The target is a putative 2-succinyl-6-hydroxy-2,4-cyclohexadiene-1-carboxylate synthase from Staphylococcaceae: MTGIGSGLGGAFNILYIDLPGFGRTISTGSGYDMETLADSLKMILDELHLEKVVILGYSMGGRVALAFTIMHPRHVRTLILESASAGLKTASERIQRAAVDEERARKIISDYQAFLDEWEGMGLFQTQKTLSEESSSRQRKMRESQQPEEVADSLRKYGTGVQPSYWDKLPQLDMPVLLIAGGRDRKFVSINREMAERIPHATLEIVEGAGHNIHLESREKFGTIISEFLT

The starting binder is a nanobody, numbered sequentially along its chain: QVQLQESGGGLVQAGGSLRLSCAASGTTISNYYMGWYRQAPGKERELVAGINSDGDAKYADSVKSRFTISRDNAKNTVYLQMNSLKPEDTAVYYCAAFDIFYPDYDYWGQGTQVTVSS

The two are predicted to dock like this:
């Protein structure tokens, strides 16, 4: 789900990026990729007359937020990355991931419900087993409302395997950057520690007990960390 | 926790053959994209062959027609048959598993040495 909100009072314009498929609705031409998506987002901000924003990205949305910030740093007051990555460092890693993502895309198009059943039953969501039945049902309904073709396009067109690596560009981020990773998500803790070493004004927050989706699994702590960082 | 154990490496004369095995434990590999990678001294690790969950295989150009990847889901094992070996194939060979539902979490074996003498 992508949107612009006025959280934390009237001092900030906050852009949330957290859903796959965002880029499909704005692209009808060639060059539908991560960098074209970032340029499209800039055009939207220009039309809304938003000179500087606080941008928050989760996972895939974090990769989009990072790409946008690298390409259009004048528009970003503060960057917040939840469980995000700067991409894959080598071409070999990107080629491999693109092959895996193509298999995922085919399964999503073939039987989206079966894909969701397996995805929700597997290990990443083990940290979400304590959610109420109402909350779990709401998450499933939100996932079911996405169009399978748009989800598949997000993997094929701007997934981790087809985006550029931004590792070498992290030192040029001059704005404050907040990195948030869940303590049970050991791979992303490691990734975000390395990112923090390369970003000049980074703050890294590790949320113990949380997995990959921190805003869902530790909502109150997540909100507190962001509020304190922005004030 | 997924664990991968390679075996079958060793020393072989140019023109010879080896069969590498990768035994998986901690999960069934039926939902995994499986791959063989190699790394020669001083070089980056490179893809040799991959096989998706449906059994469709892809190969690096340098090994195409000489190497065959296969999977046996009942034995939870992936194989790399290497024929017509060349000294350029000398490397440490690694098995890798990519969960198609959580692809940010990849798993790697320890590697097995293949040495092809001229």
């Amino acid at each position: 789900m992508t949107g612009i909100g006025s959280g934390l009072g009237g001092a900030f314009n906050i852009l949330y990026i957290d859903l796959p498929g965002f880029g499909r609705t704005i692209s009808t031409g060639s060059g539908y990729d991560m960098e074209t998506l970032a340029d499209s987002l800039k055009m939207i901000l220009d039309e809304l007359h938003l000179e500087k924003v606080v941008i928050l990205g989760y996972s895939m949305g974090g990769r989009v937020a990072l790409a946008f910030t690298i390409m259009h740093p004048r528009h970003v007051r503060t960057l917040i990355l939840e469980s995000a990555s700067a991409g894959l460092k080598t071409a070999s890693e990107r080629i491999q991931r693109a092959a895996v993502d193509e298999e995922r895309a085919r399964k999503i198009i073939s039987d989206y419900q079966a894909f969701l059943d397996e995805w929700e039953g597997m290990g990443l969501f083990q940290t979400q087993k304590t959610l109420s039945e109402e909350s779990s049902s709401r998450q499933r309904k939100m996932r079911e409302s996405q169009q399978p073709e748009e989800v598949a396009d997000s993997l094929r067109k701007y997934g981790t395997g087809v985006q550029p690596s931004y590792w070498d560009k992290l030192p040029q981020l001059d704005m404050p950057v907040l990195l948030i990773a869940g303590g049970r998500d050991r791979k992303f803790v490691s990734i975000n520690r390395e990112m923090a070493e390369r970003i000049p004004h980074a703050t890294l927050e590790i949320v113990e007990g949380a997995g990959h989706n921190i805003h869902l699994e530790s909502r109150e702590k997540f909100g507190t960390i962001i509020s304190e960082f922005l004030t | 926790q997924v664990q991968l154990q390679e075996s079958g490496g060793g020393l072989v004369q140019a023109g010879g053959s080896l069969r590498l095995s990768c035994a998986a434990s901690g999960t069934t590999i039926s939902n995994y994209y499986m791959g063989w990678y190699r790394q020669a001294p001083g070089k980056e690790r490179e893809l040799v062959a991959g096989i998706n969950s449906d059994g469709d295989a892809k190969y690096a150009d340098s090994v195409k027609s000489r190497f065959t990847i296969s999977r046996d889901n009942a034995k939870n094992t992936v194989y790399l048959q290497m024929n017509s070996l060349k000294p350029e194939d000398t490397a440490v060979y690694y098995c890798a598993a990519f969960d198609i539902f959580y692809p940010d979490y990849d798993y790697w074996g320890q590697g097995t040495q293949v040495t092809v003498s001229s």

All structures and binding effects here come from computation, not measurement.

## Variant 1: Tyr33 and Pro103

The binder gets leucine in place of Tyr33, which touches target Gln96, Ala99 and Val100, and aspartate in place of Pro103, which meets target Arg97, Val100 and Arg104. The prediction is that the pair greatly weakens binding. No reliable binding arrangement emerges, perhaps because both rings help cover target Val100.

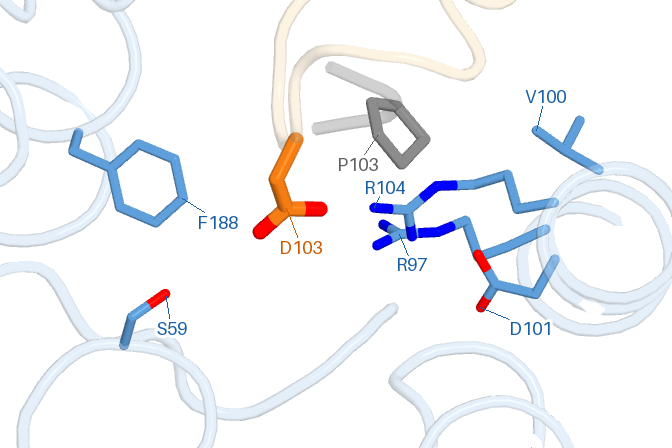
Aspartate (orange) in place of Pro103 (gray), overlaid on the earlier pose near target Arg97, Val100 and Arg104 (blue). The close-ups each come from a single predicted structure, whose polar contacts are dashed; the text goes by what most predictions agree on, which may be fewer bonds.

## Variant 2: Ile100 and Phe101

In CDR3, histidine goes in place of Ile100, beside target Glu103 and Lys107, and tyrosine in place of Phe101, against target Phe115, Glu118 and Trp119. Once both are made, the modelled interaction is severely undermined. The binder cannot be placed with confidence, so contacts offer no explanation.

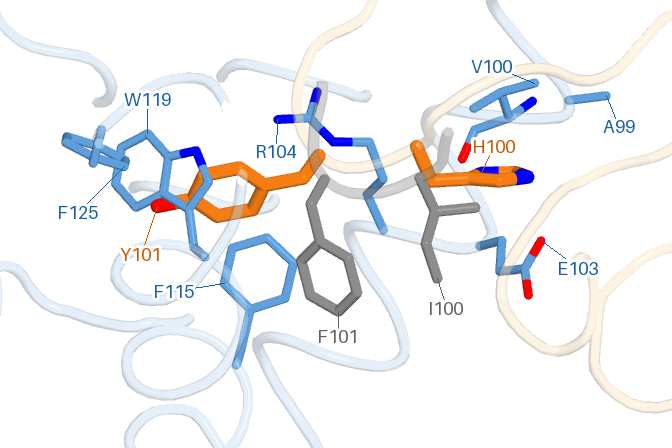
Binder His100 and Tyr101, overlaid on the earlier pose near target Glu103, Phe115 and Trp119.

## Variant 3: Asn52

Next comes serine in place of Asn52, a CDR2 residue resting against target Glu103. Per the model, binding improves, and this variant becomes the current lead.

Serine only grazes that glutamate, while binder Leu47 gains a backbone hydrogen bond to target Ser92. A smaller side chain may let the nanobody settle differently, although binder Asp54 now approaches the like-charged glutamate and contacts with target Leu124 and Phe125 are lost.

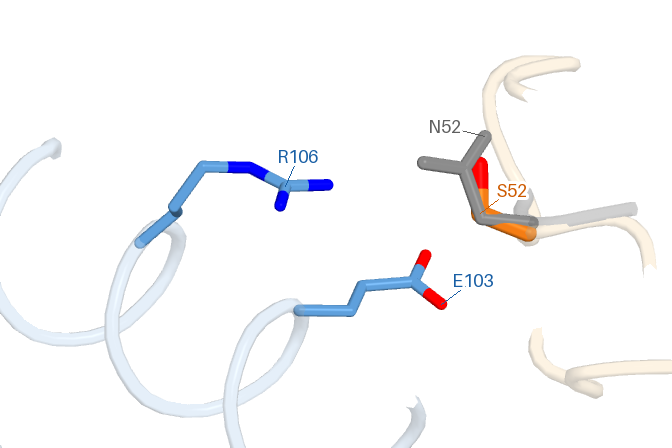
Serine in place of Asn52, with target Glu103 and Arg106.

## Variant 4: Phe98 and Tyr102

This variant has tyrosine in place of Phe98, which touches target Gln96 and Val100, and leucine in place of Tyr102, which touches target Trp119 and Met122 and hydrogen-bonds to the tryptophan's backbone. The model flags a possible affinity gain, and both substitutions join the current lead.

Binder Tyr98 keeps the same partners, Leu102 lies against target Met122 and Leu124, and binder Asn31 loses its hydrogen bond to target Glu118. Leucine plausibly suits its greasy neighbours, but either substitution could be responsible.

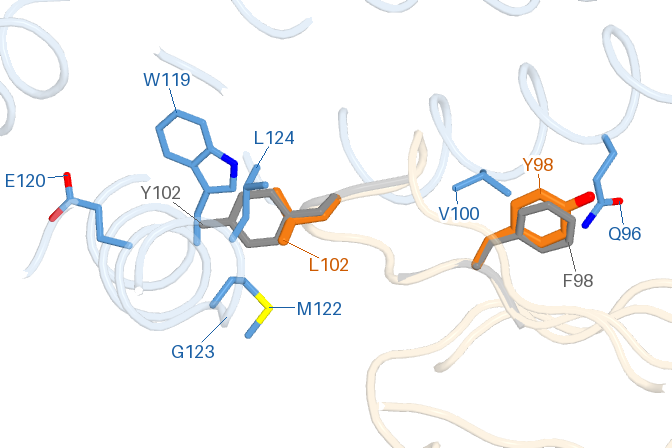
Binder Tyr98 and Leu102, with target Gln96, Val100, Met122 and Leu124.

## Variant 5: Phe101

Tyrosine in place of Phe101 now appears alone. The phenylalanine sits among target Phe115, Glu118, Trp119 and Met122. With tyrosine there, the target is predicted to be engaged about as well as by the current lead, which stays.

The contacts persist, so the hydroxyl seems tolerated. That points to histidine as the likelier problem in variant 2.

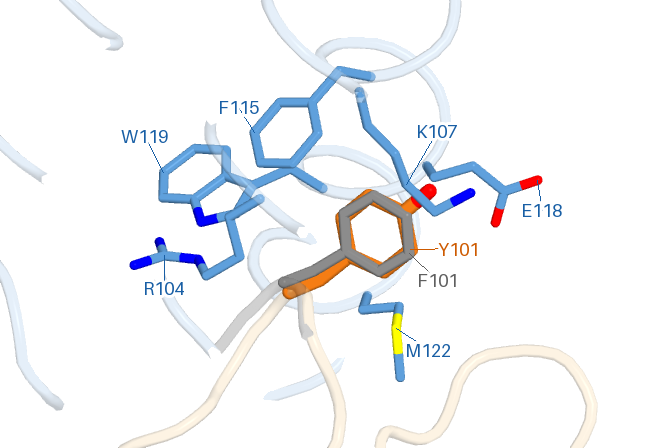
Tyrosine in place of Phe101, with target Phe115, Glu118, Trp119 and Met122.

## Variant 6: Leu102

Methionine goes in place of Leu102, which contacts target Met122 and Leu124. The expectation is that binding is essentially unchanged, and leucine stays. Methionine merely brushes target Met122, suggesting that a snug fit here is not essential.

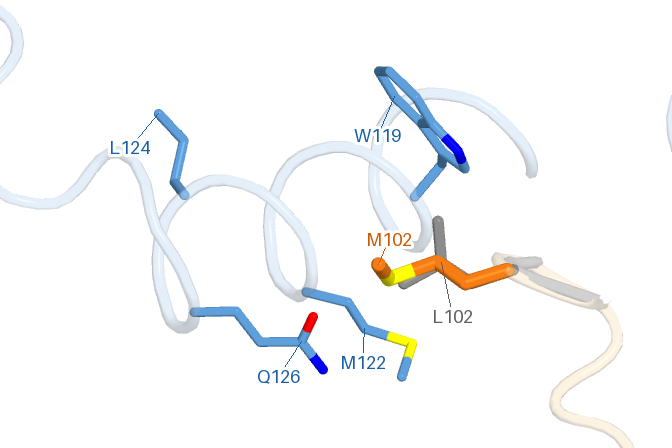
Methionine in place of Leu102, with target Met122 and Leu124.

## Variant 7: Tyr33, Ser53 and Tyr98

The binder takes phenylalanine in place of Tyr33, aspartate in place of Ser53 and lysine in place of Tyr98. Both tyrosines touch target Gln96 and Val100, and the serine hydrogen-bonds to target Glu103. Once these are made, the computed interaction is badly undermined.

No dependable pose results. Aspartate may repel the glutamate, and lysine may cover the valine poorly, but their effects cannot be separated.

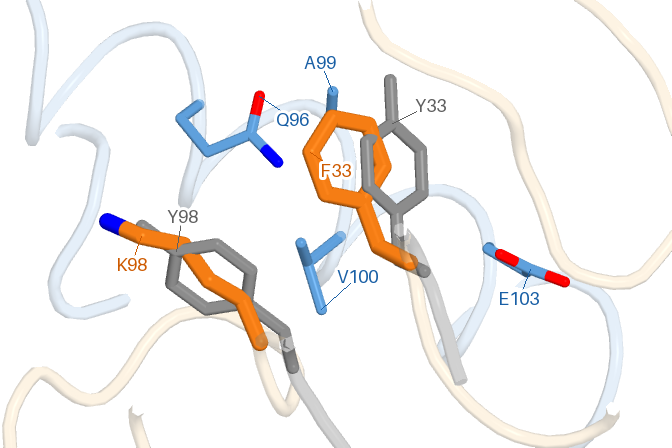
Binder Phe33 and Lys98, overlaid on the earlier pose near target Gln96, Ala99 and Val100.

## Variant 8: Ser52 and Phe101

Asparagine returns in place of Ser52, which grazes target Glu103, with glutamine in place of Phe101, beside target Phe115 and Trp119. Per the model, binding falls far below the current lead. The binder's position becomes uncertain. Undoing a helpful substitution and trading an aromatic ring for a polar amide probably both contribute.

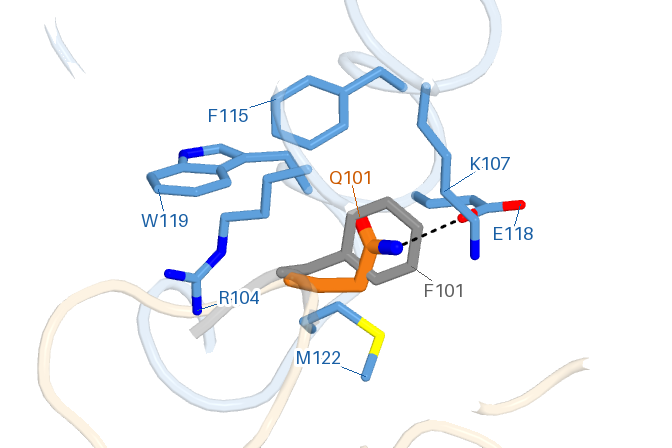
Glutamine in place of Phe101, with target Phe115, Trp119 and Met122.

## Variant 9: Ile100

The only substitution is alanine in place of Ile100, which leans on target Glu103 and Lys107 and makes a backbone hydrogen bond to target Arg104. The model flags a possible large affinity loss.

There is no convincing pose. Charged side chains have nonpolar stems, and isoleucine probably covers these where alanine's lone methyl cannot reach.

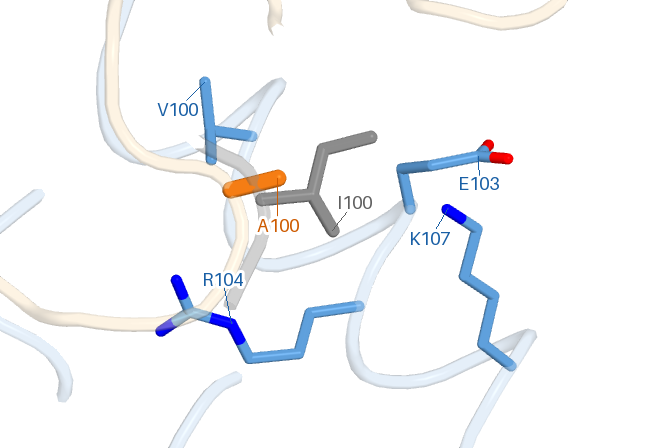
Alanine in place of Ile100, with target Glu103, Arg104 and Lys107.

## Variant 10: Tyr98, Ile100 and Phe101

Glutamate goes in place of Tyr98, leucine in place of Ile100 and aspartate in place of Phe101. The originals touch target Val100, Lys107 and Trp119, respectively, among others. With this trio, predicted engagement is far worse than for the current lead.

The nanobody adopts a different pose. Its Glu98 and Leu100 meet target Lys187, and its Asp101 forms salt bridges with target Arg63 and Arg97. These apparently cannot replace the original nonpolar fit.

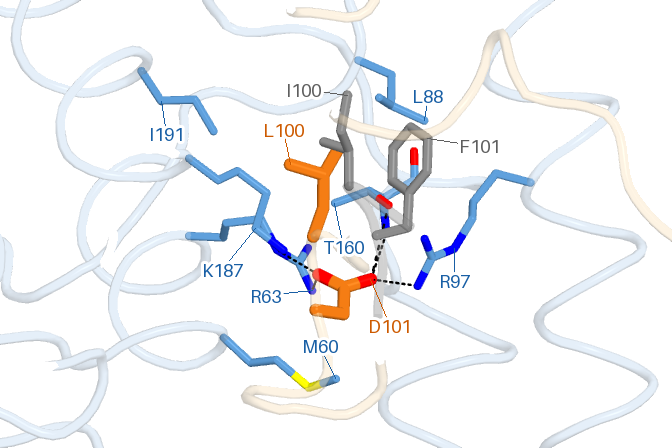
Binder Leu100 and Asp101 near target Arg63, Arg97 and Lys187, with the old binder overlaid on the new pose.

## Variant 11: Lys58, Asp99 and Phe101

Here the binder has leucine in place of Lys58, leucine in place of Asp99 and tyrosine in place of Phe101. The lysine has no steady partner, the aspartate skims target Met122, and the phenylalanine adjoins target Phe115 and Trp119. The prediction is that binding strengthens, and all three enter the current lead.

Binder Leu58 brushes target Ile95 and Ala99, Leu99 rests on target Met122 and Gln126, and Tyr101 adds target Lys107 while losing a backbone hydrogen bond to Trp119. Binder Tyr107 gains a hydrogen bond to target Gln126. Since Tyr101 alone was neutral, the added nonpolar surface of the leucines is the likelier cause.

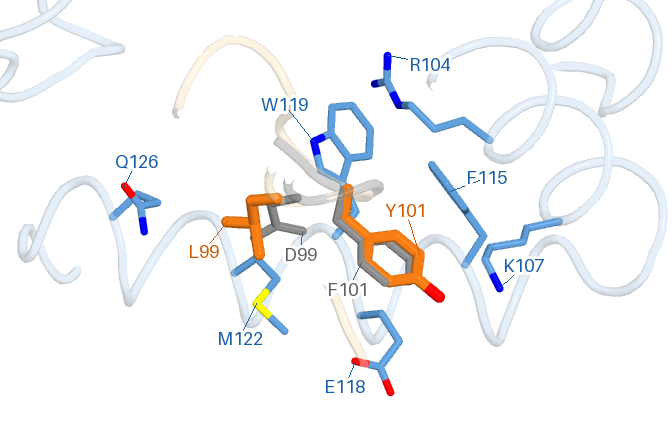
Binder Leu99 and Tyr101, with target Lys107, Trp119, Met122 and Gln126.

## Variant 12: Thr28 and Asn31

CDR1 receives serine in place of Thr28, which has no steady contact, and leucine in place of Asn31, which touches target Met122. Once both are made, the modelled interaction is roughly preserved, and the current lead stays. Neither new residue holds the target, and some CDR3 contacts shuffle, suggesting that these two positions are peripheral.

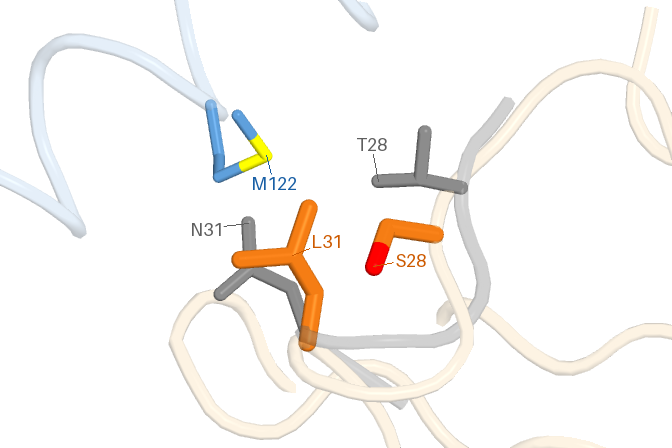
Binder Ser28 and Leu31, with target Met122.

## Variant 13: Leu99, Pro103 and Asp106

Phenylalanine goes in place of both Leu99, beside target Met122 and Gln126, and Pro103, beside target Arg97, Val100 and Arg104. Tyrosine goes in place of Asp106, which forms a salt bridge with target Lys187. Per the model, binding drops sharply.

Binder Phe99 still reaches target Met122, Phe103 meets target Arg104 and Leu155, and Tyr106 touches the lysine, which now pairs with binder Asp104. Binder Tyr101 loses target Trp119, and Tyr105 its hydrogen bond to target Asp185, so the bulky rings may distort the loop.

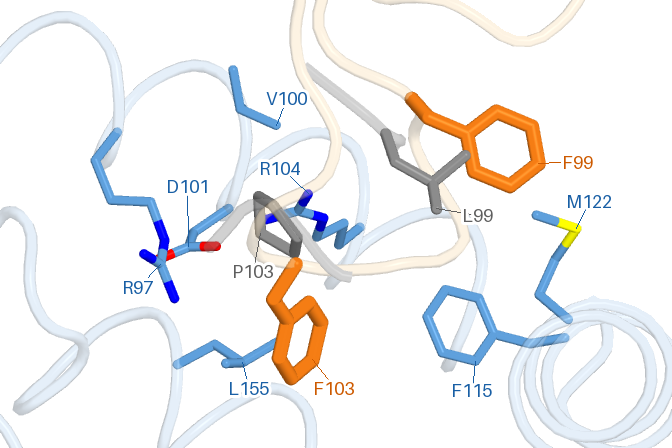
Binder Phe99 and Phe103, with target Arg104, Met122 and Leu155.

## Variant 14: Tyr98

This time aspartate stands in place of Tyr98, whose ring covers target Gln96 and Val100. The model flags a possible steep loss of affinity. It finds no trustworthy arrangement, probably because a short, charged side chain cannot shield the surface that phenylalanine and tyrosine both cover.

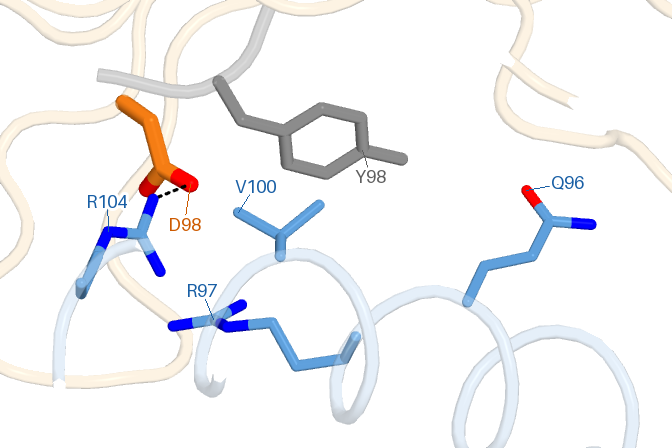
Aspartate in place of Tyr98, with target Gln96 and Val100.

## Variant 15: Ser53

Tyrosine goes in place of Ser53, which hydrogen-bonds to target Glu103 through both backbone and side chain. With tyrosine there, the target is predicted to be engaged far worse than by the current lead.

The backbone bond survives and tyrosine bonds to target Lys107, but the side-chain bond to the glutamate disappears, as does binder Tyr107's bond to target Gln126. Serine's short reach likely puts its hydroxyl where the glutamate can use it.

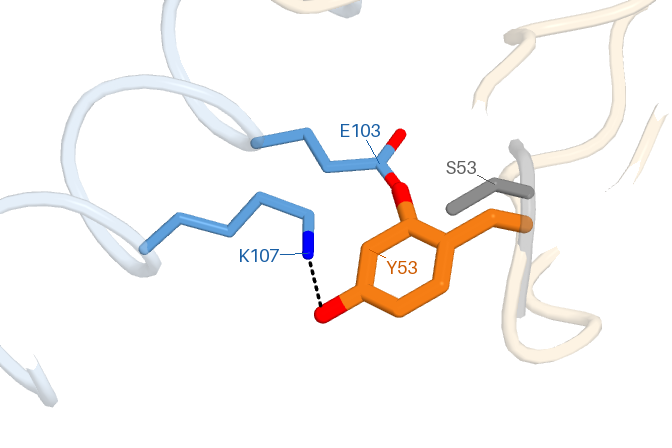
Tyrosine in place of Ser53, with target Glu103 and Lys107.

## Variant 16: Ser52 and Leu102

Asparagine in place of Ser52 accompanies proline in place of Leu102. In the current lead, the serine contacts target Glu103, and the leucine target Trp119, Met122 and Gln126. The expectation is that binding weakens greatly. No clear pose emerges. Proline may strain CDR3's backbone, adding to the cost of restoring asparagine.

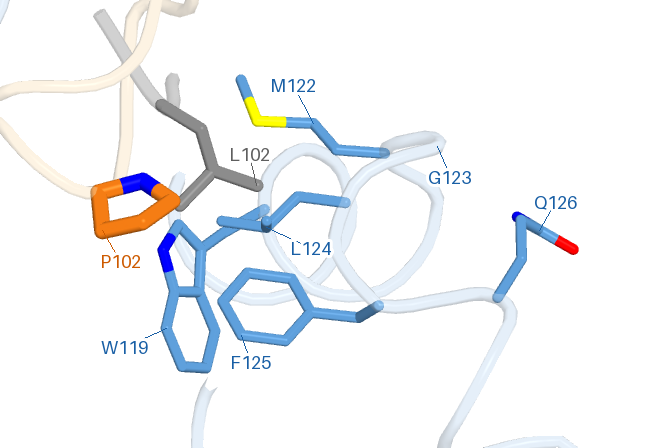
Proline in place of Leu102, with target Trp119, Met122 and Gln126.

## Variant 17: Tyr101, Asp104 and Tyr107

The binder gets glycine in place of Tyr101, glutamate in place of Asp104 and tryptophan in place of Tyr107. The originals respectively touch target Phe115 and Trp119, pair with target Arg97, and hydrogen-bond to target Gln126. Once these are made, the computed interaction is heavily undermined.

Glycine makes only backbone hydrogen bonds, glutamate keeps the salt bridge, and tryptophan trades the hydrogen bond for contact with target Leu124. Losing the ring at 101 is a plausible cause, though it is not isolated.

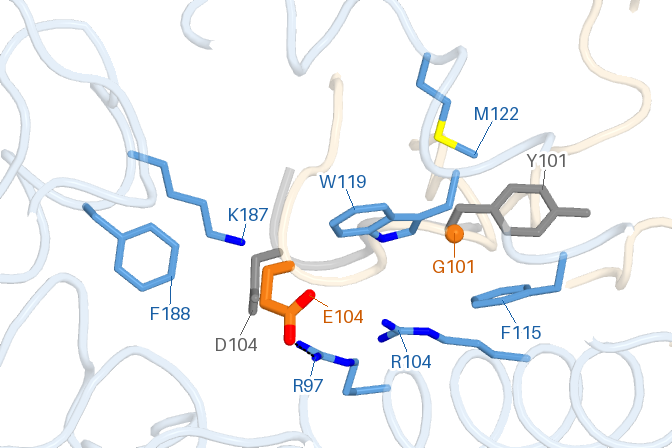
Binder Gly101 and Glu104, with target Arg97, Trp119 and Lys187.

## What the predictions favor

The best design is variant 11, predicted to bind far better than the start and carrying Ser52, Leu58, Tyr98, Leu99, Tyr101 and Leu102: QVQLQESGGGLVQAGGSLRLSCAASGTTISNYYMGWYRQAPGKERELVAGISSDGDALYADSVKSRFTISRDNAKNTVYLQMNSLKPEDTAVYYCAAYLIYLPDYDYWGQGTQVTVSS

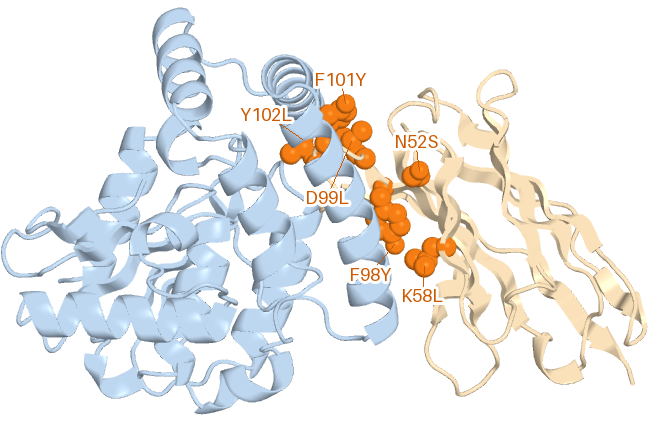
The final complex, with the target pale blue, the binder pale orange and substituted side chains as orange spheres.

The modelled interface rests mainly on the binder's CDR3. Predictions favor an aromatic ring at 98 over target Gln96 and Val100, isoleucine at 100 against target Glu103 and Lys107, and phenylalanine or tyrosine at 101 beside target Phe115 and Trp119. In CDR2, they favor small serines at 52 and 53 facing target Glu103. Leucines at 99 and 102, around target Met122, and at 58 appear suitable, though each arrived with other substitutions.

Binder Tyr33, Pro103, Asp104 and Asp106 look worth keeping, the aspartates pairing with target Arg97 and Lys187, but they were changed only in combinations. The clearest things to avoid are alanine at 100, aspartate at 98 and a bulky ring at 53, each enough alone to cause a large predicted loss.